A glutamate in a short loop between helices is the most distinctive residue of this site on a DUF4351 domain-containing protein from Nonomuraea. The binder is an antibody Fv. Every structure and every effect on binding described here comes from prediction, with nothing measured.

Target sequence: MATETYLYQSEYARSLIAKGEVRGEAESVLKLLSMRGIPVSDDARERVLSCGDVATLDAWLQRAIVVESAEELFA

Starting Fv: VH: EVQLLESGGDLIQPGGSLRLSCAASGVTISKNQMSWVRQAPGKGLEWVSIILAQGLTFYADSVKGRFTISRDNSKNTLYLQMHSLRAEDTAVYYCARFTRRKDGTVWGKGTTVTVSS VL: DIVMTQSPSFLSASVGDRVTITCRASQGISRHLAWYQQKPGKAPKLLIQAASTLRSGVPSRFSGSGSGTEFTLTISSLQPEDFATYYCQQGLVLPFTFGQGTKVEIK

The two are predicted to dock like this:
């Protein structure tokens, strides 16, 4: 298990949420995809930004590390 | 056709260092997520490390701080640099391209690392 | 980590039998599951990706099903060349994790 990596990923997401914004975690998902060069459609961007559920955003952030397209985020 | 060919496995003492290579053809290392996976004798499969297309790297806890994944894009070759080797690192090491695309996941043939006094 | 648990660990069957191997994930992985076949001394070989998509060149007697946390690999009519160990693997999040394997022995 990459336990240390998992803890740091969760800690990153938690630190963004501690800044008081669920929107901030959604923006972190999009930033990671951008840094990885994964194209994000307007529809996918809006779906991520409009998500208000922390558990879903946490899951998407972990997936965003290895997805090969933005649509794989939502599968 | 995608082919991955590992080399560099050897018998080495605990505490030693070793570098594995994976020569690729039919796939561009720099455009794919490339992983190392190992299999201890008589045991199952354990993911070890990944390098993403844009260069980000991640490691299993069991090897973090001791192993470094890298690549040479001009040679289309993936590497695993191993330091501070332990008996539990004894395994066949495979390079693999994991993908959800329809061209599918491909494994190399493996190279054997034995860490023993 | 997402723990993948296979059942059974060992299976002995006759040529022509229908064989079913189950894989359970400790968390939902949607359809991000692959099945591999590994013969002694050889690298794993992809059989099925995305839970049910058969890899080109794999005999049609192999099929996969499932979503979420429960998945099955079925061999509809076991052949002598199907002697091998079978692994499931999730590819949704790091670390990628594998089931412990199912060794299929032909009587």
């Amino acid at each position: 298990m990459a336990t240390e990596t998992y803890l740091y990923q969760s800690e990153y997401a938690r630190s963004l949420i501690a800044k008081g914004e669920v929107r901030g975690e959604a923006e972190s998902v999009l930033k990671l995809l951008s840094m990885r060069g994964i194209p994000v459609s307007d529809d996918a961007r809006e779906r991520v930004l409009s998500c208000g559920d922390v558990a879903t955003l946490d899951a998407w952030l972990q997936r965003a590390i290895v997805v090969e397209s933005a649509e794989e985020l939502f599968a | 056709e995608v082919q991955l060919l590992e080399s560099g496995g050897d018998l080495i003492q605990p505490g030693g260092s070793l570098r594995l290579s994976c020569a690729a053809s039919g796939v561009t290392i720099s455009k794919n997520q490339m992983s190392w996976v190992r299999q201890a004798p008589g045991k199952g499969l354990e993911w070890v490390s990944i390098i993403l297309a844009q260069g980000l790297t991640f490691y299993a806890d069991s090897v973090k701080g001791r192993f470094t994944i890298s690549r040479d894009n001009s040679k289309n070759t993936l590497y695993l640099q191993m330091h501070s080797l332990r008996a539990e690192d004894t395994a066949v090491y495979y390079c693999a391209r994991f993908t959800r695309r329809k061209d599918g996941t491909v494994w190399g043939k493996g190279t054997t690392v034995t860490v023993s006094s | 980590d997402i723990v993948m648990t296979q059942s059974p660990s060992f299976l002995s069957a006759s040529v022509g039998d229908r064989v079913t191997i189950t894989c359970r994930a400790s968390q939902g992985i949607s359809r991000h599951l692959a099945w591999y076949q590994q013969k002694p001394g050889k690298a794993p070989k992809l059989l099925i990706q995305a839970a049910s998509t058969l890899r080109s060149g794999v005999p049609s007697r192999f099929s996969g099903s499932g979503s979420g946390t429960e998945f099955t690999l079925t061999i509809s009519s076991l052949q002598p060349e199907d002697f091998a160990t079978y692994y499931c693997q999730q590819g949704l999040v790091l670390p990628f994790t594998f089931g412990q394997g199912t060794k299929v022995e032909i009587k």

That glutamate is Glu68. Nearby, helices present Ile65, Val66, Arg63 and Glu72. Antibody residues are marked VH or VL and numbered sequentially along each chain; unmarked residues are the target's. Each mutant is compared with the template, the best design so far.

## VH F58M / VL G91R

VH Phe58 in CDR-H2 rests against Ile65, and VL Gly91 in CDR-L3 grazes Val66. By the model, this mutant is far less likely to bind. No reliable pose emerges, so the contacts cannot explain the result, though arginine may be too bulky for a glycine's place.

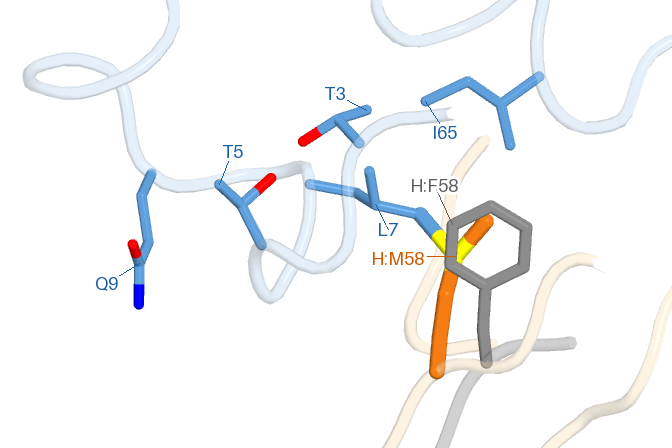
VH F58M near target Ile65, Leu7 and Gln9, with the old side chain gray, the new one orange and target residues blue. The close-ups each come from a single predicted structure, whose polar contacts are dashed; the text goes by what most predictions agree on, which may be fewer bonds.

## VH I50L / VL S30G

VH Ile50 in CDR-H2 makes no consistent contact, while VL Ser30 in CDR-L1 lies against Ala75. The model finds the mutant more likely to bind, and it becomes the template. VH Leu50 brushes Val66, and VL Gly30 lets go of Ala75. As the pose shifts, VH Gln54 gains a hydrogen bond to the Arg36 backbone, VL Leu92 reaches Ala75, and VH Leu52 leaves Ile65. The benefit may come from this reseating.

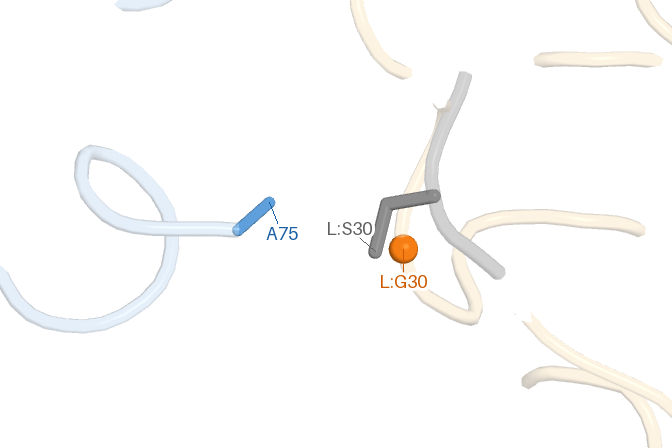
VL S30G beside target Ala75.

## VH Q54E/T99S

VH Gln54 lies against Arg36 and hydrogen-bonds to its backbone; VH Thr99 in CDR-H3 hydrogen-bonds to Glu68. Binding is less likely, by the model. VH Glu54 forms a salt bridge with Arg36, but both original hydrogen bonds disappear. The new charge pair apparently does not repay their loss.

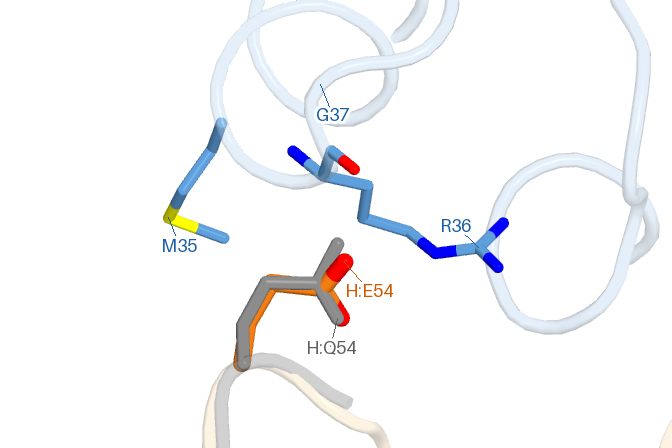
VH Q54E with target Met35, Arg36 and Gly37.

## VH L50F/T99K

VH Leu50 sits at the edge of Val66, and VH Thr99 bonds to Glu68. The model rates this pair far less likely to bind. VH Phe50 presses on Val66, VH Gln33 loses its hold there, and VH Lys99 hardly reaches Glu68. The ring may crowd out its neighbor, while lysine's charge finds no salt bridge.

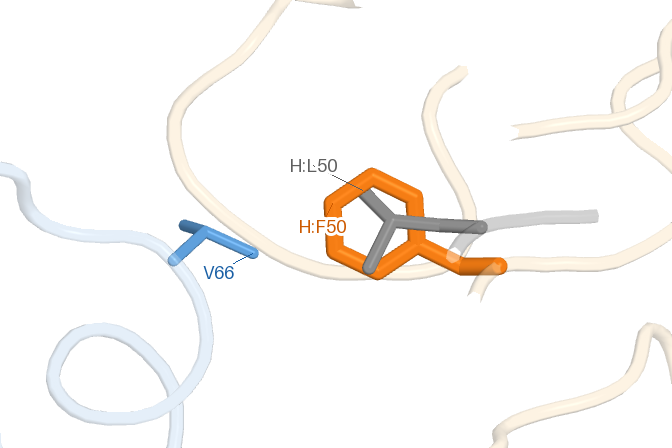
VH L50F beside target Val66.

## VH Q33L/R100K

VH Gln33 in CDR-H1 touches Val66 and hydrogen-bonds to its backbone. VH Arg100 in CDR-H3 also bonds to that backbone, forms a salt bridge with Glu72, and bonds to Glu68 through its own main chain. The mutant is less likely to bind in the model. VH Leu33 still touches Val66 and VH Lys100 keeps the salt bridge, but neither bonds to the Val66 backbone, which probably matters.

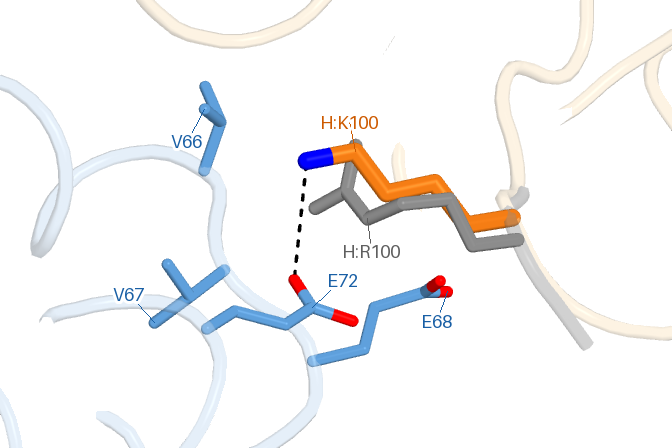
VH R100K with target Val66, Val67, Glu68 and Glu72.

## VH T99I/R100K

VH Thr99 and VH Arg100 both hydrogen-bond to Glu68. Replacing them makes binding less likely, by the model. VH Ile99 has no hydroxyl to offer, and VH Lys100 again misses the Val66 backbone. VH Arg101 loses its salt bridge to Glu68 and VH Gln33 leaves Val66, suggesting that these polar contacts support one another.

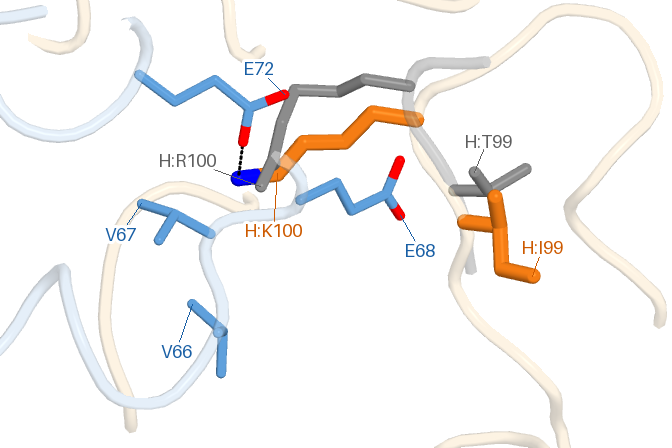
VH T99I/R100K with target Val66, Val67, Glu68 and Glu72.

## VH Q33E/T99K

VH Gln33 holds the Val66 backbone, and VH Thr99 holds Glu68. The model judges the mutant less likely to bind. VH Glu33 abandons Val66 and only skims Arg36, while VH Lys99 scarcely meets Glu68. An acid may be unwelcome so near Glu68, though the lost threonine bond could also be responsible.

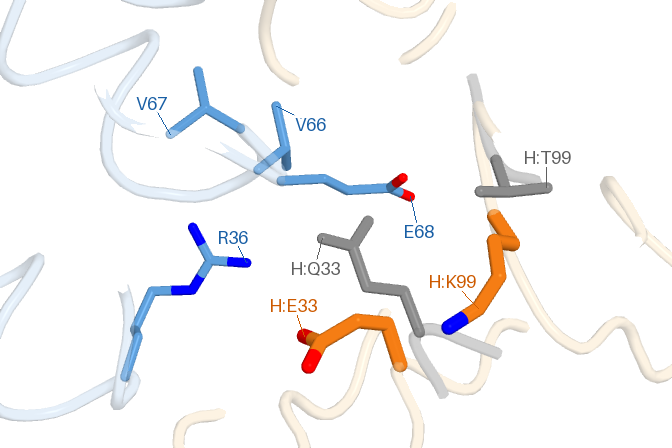
VH Q33E/T99K with target Arg36, Val66, Val67 and Glu68.

## VH R100L / VL H32F

VH Arg100 pairs with Glu72, which VL His32 in CDR-L1 also touches. By the model, binding becomes far less likely. VL Phe32 spans Glu72 and Ala75. VH Leu100 keeps the main-chain bond to Glu68 but loses the salt bridge and the bond to Val66. Covering Glu72 with nonpolar groups while removing its charge partner is probably costly.

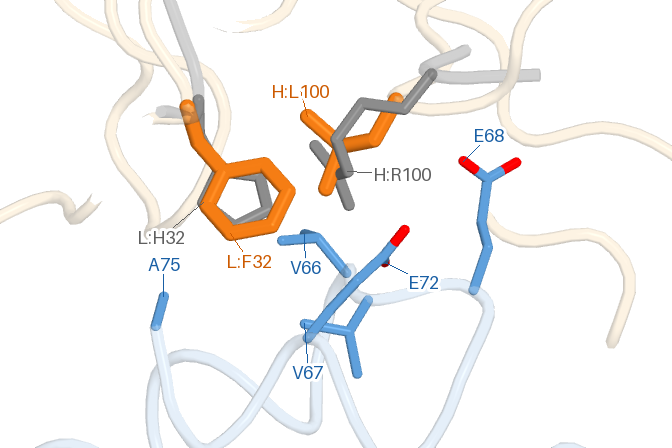
VH R100L and VL H32F with target Val66, Glu68, Glu72 and Ala75.

## VH F58K / VL F96W

VH Phe58 covers Ile65, and VL Phe96 in CDR-L3 covers Val66. This mutant is less likely to bind, according to the model. Both replacements keep their partners, but the pose moves and VL Leu92 leaves Ala75. The contacts explain little; phenylalanine may simply fit these hydrophobic residues better.

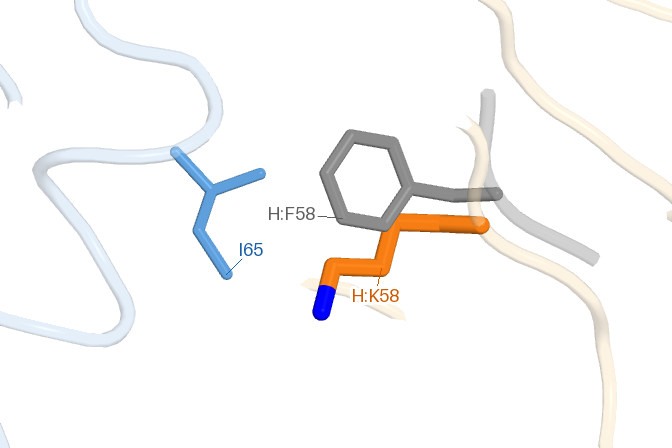
VH F58K beside target Ile65.

## VH F98D/R100Q

VH Phe98 in CDR-H3 lightly touches Glu68, and VH Arg100 links Val66, Glu68 and Glu72. The model makes this mutant far less likely to bind. VH Asp98 finds no stable partner, VH Gln100 keeps only the main-chain bond to Glu68, and VH Gln33 leaves Val66. Making the loop more negative likely suits these glutamates poorly.

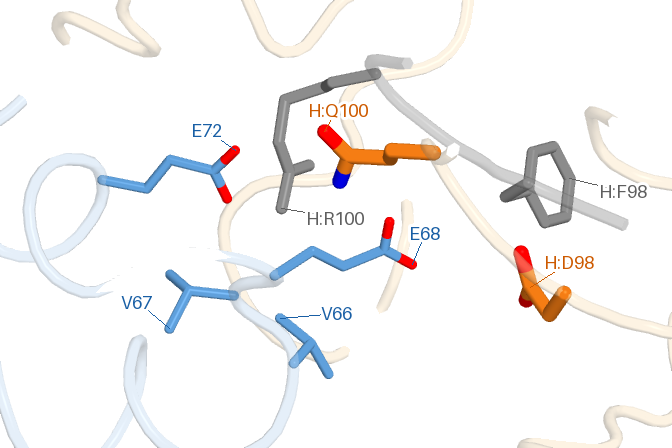
VH F98D/R100Q with target Val66, Val67, Glu68 and Glu72.

## VH Q33Y/R100H

VH Gln33 and VH Arg100 share the Val66 backbone as a hydrogen-bond partner. With both replaced, binding is far less likely in the model. Yet VH Tyr33 bonds to Arg36 and the Val67 backbone, and VH His100 bonds to Glu72. These neutral contacts apparently cannot replace the salt bridge and the bonds to Val66.

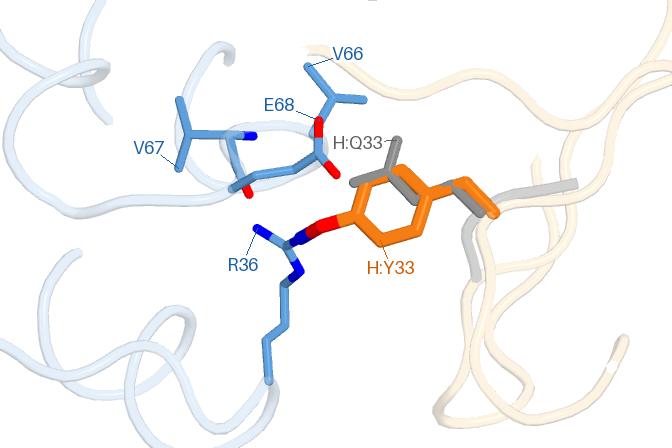
VH Q33Y with target Arg36, Val66, Val67 and Glu68.

## VH R100H / VL V93W

VH Arg100 pairs with Glu72, and VL Val93 in CDR-L3 sits against Gln62 and Arg63. The mutant is far less likely to bind, by the model. It has no dependable pose to inspect. Losing arginine fits the earlier pattern, leaving tryptophan's part unknown.

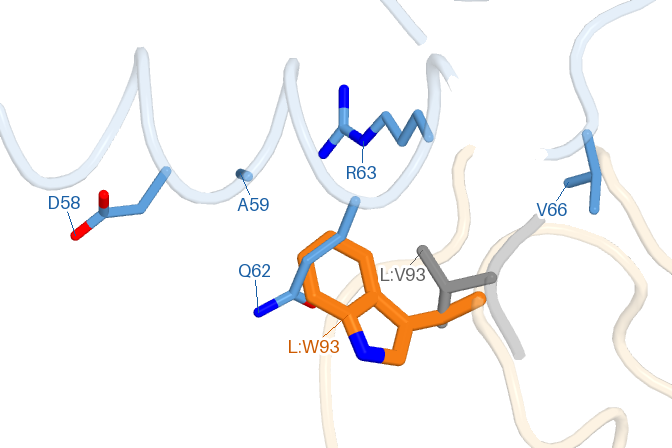
VL V93W laid onto the template's pose, with target Ala59, Gln62, Arg63 and Val66.

## VH T99W / VL V93L

VH Thr99 bonds to Glu68, while VL Val93 contacts Gln62 and Arg63. The model finds binding far less likely. The pose is again too uncertain to read, though tryptophan may overfill the threonine's place.

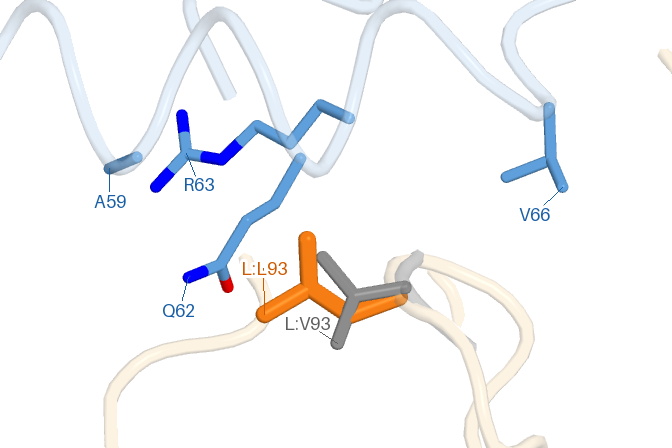
VL V93L laid onto the template's pose, with target Ala59, Gln62, Arg63 and Val66.

## VH Q33K / VL V93Y

VH Gln33 bonds to the Val66 backbone, and VL Val93 leans on Gln62 and Arg63. By the model, this mutant is more likely to bind, and it becomes the template. VH Lys33 still touches Val66 but trades the hydrogen bond for a salt bridge with Glu68. VL Tyr93 keeps valine's contacts and adds a hydrogen bond to Arg63. Either new polar interaction could explain the gain.

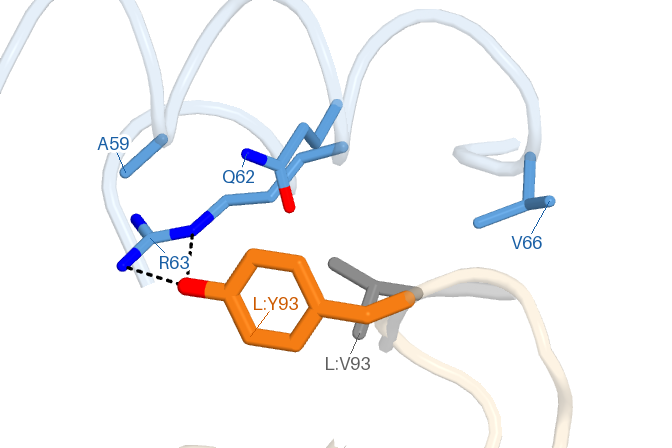
VL V93Y with target Ala59, Gln62, Arg63 and Val66.

## VH L56M / VL H32I

VH Leu56 in CDR-H2 rests on Met35, and VL His32 on Glu72. The model rates the mutant more likely to bind, so both replacements are kept. VH Met56 only grazes Leu32 and Met35, and VL Ile32 stays against Glu72. VH Arg100 gains a salt bridge with Glu68, so the benefit may be indirect.

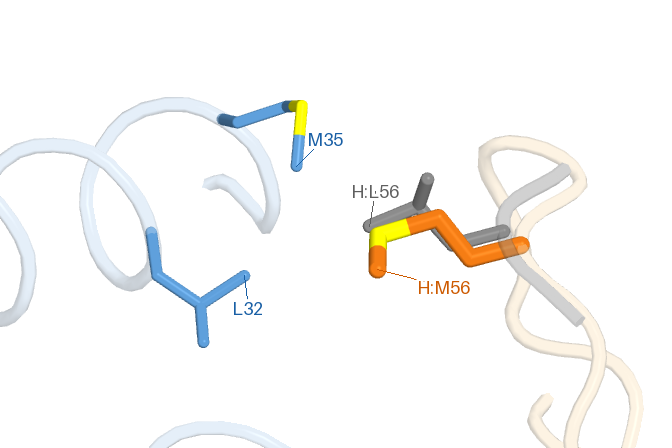
VH L56M with target Leu32 and Met35.

This last template is the best overall, carrying VH Q33K/I50L/L56M and VL S30G/H32I/V93Y. Its predicted interface is confident, and by the model it is far more likely to bind than the starting Fv.

Final Fv: VH: EVQLLESGGDLIQPGGSLRLSCAASGVTISKNKMSWVRQAPGKGLEWVSLILAQGMTFYADSVKGRFTISRDNSKNTLYLQMHSLRAEDTAVYYCARFTRRKDGTVWGKGTTVTVSS VL: DIVMTQSPSFLSASVGDRVTITCRASQGIGRILAWYQQKPGKAPKLLIQAASTLRSGVPSRFSGSGSGTEFTLTISSLQPEDFATYYCQQGLYLPFTFGQGTKVEIK

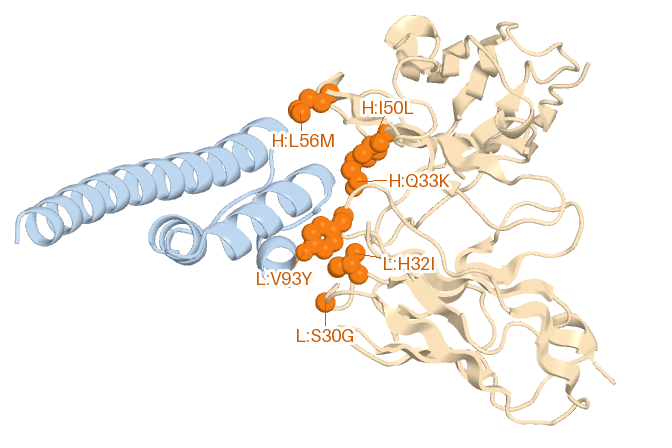
The final complex, with the target pale blue, the binder pale orange and side chains that differ from the start as orange spheres.

## What the target wants

The predictions favor positive charge around Glu68 and Glu72. VH Arg100 pairs with both, VH Lys33 and VH Arg101 pair with Glu68, and VH Thr99 supplies a compact hydrogen-bond donor. They also favor hydrophobic cover, with VH Phe58 on Ile65 and VL Leu94 and VL Phe96 on Val66. At the margins, VL Tyr93 offers Arg63 a ring and a hydrogen bond, and neutral VH Gln54 lies against Met35 and Arg36.

The predictions disfavor replacing VH Thr99 or VH Arg100, even conservatively, placing acids at VH 33, 54 or 98, and adding bulk at VH 50 or VL 91. Because replacements always come in pairs, these preferences for individual positions remain inferences.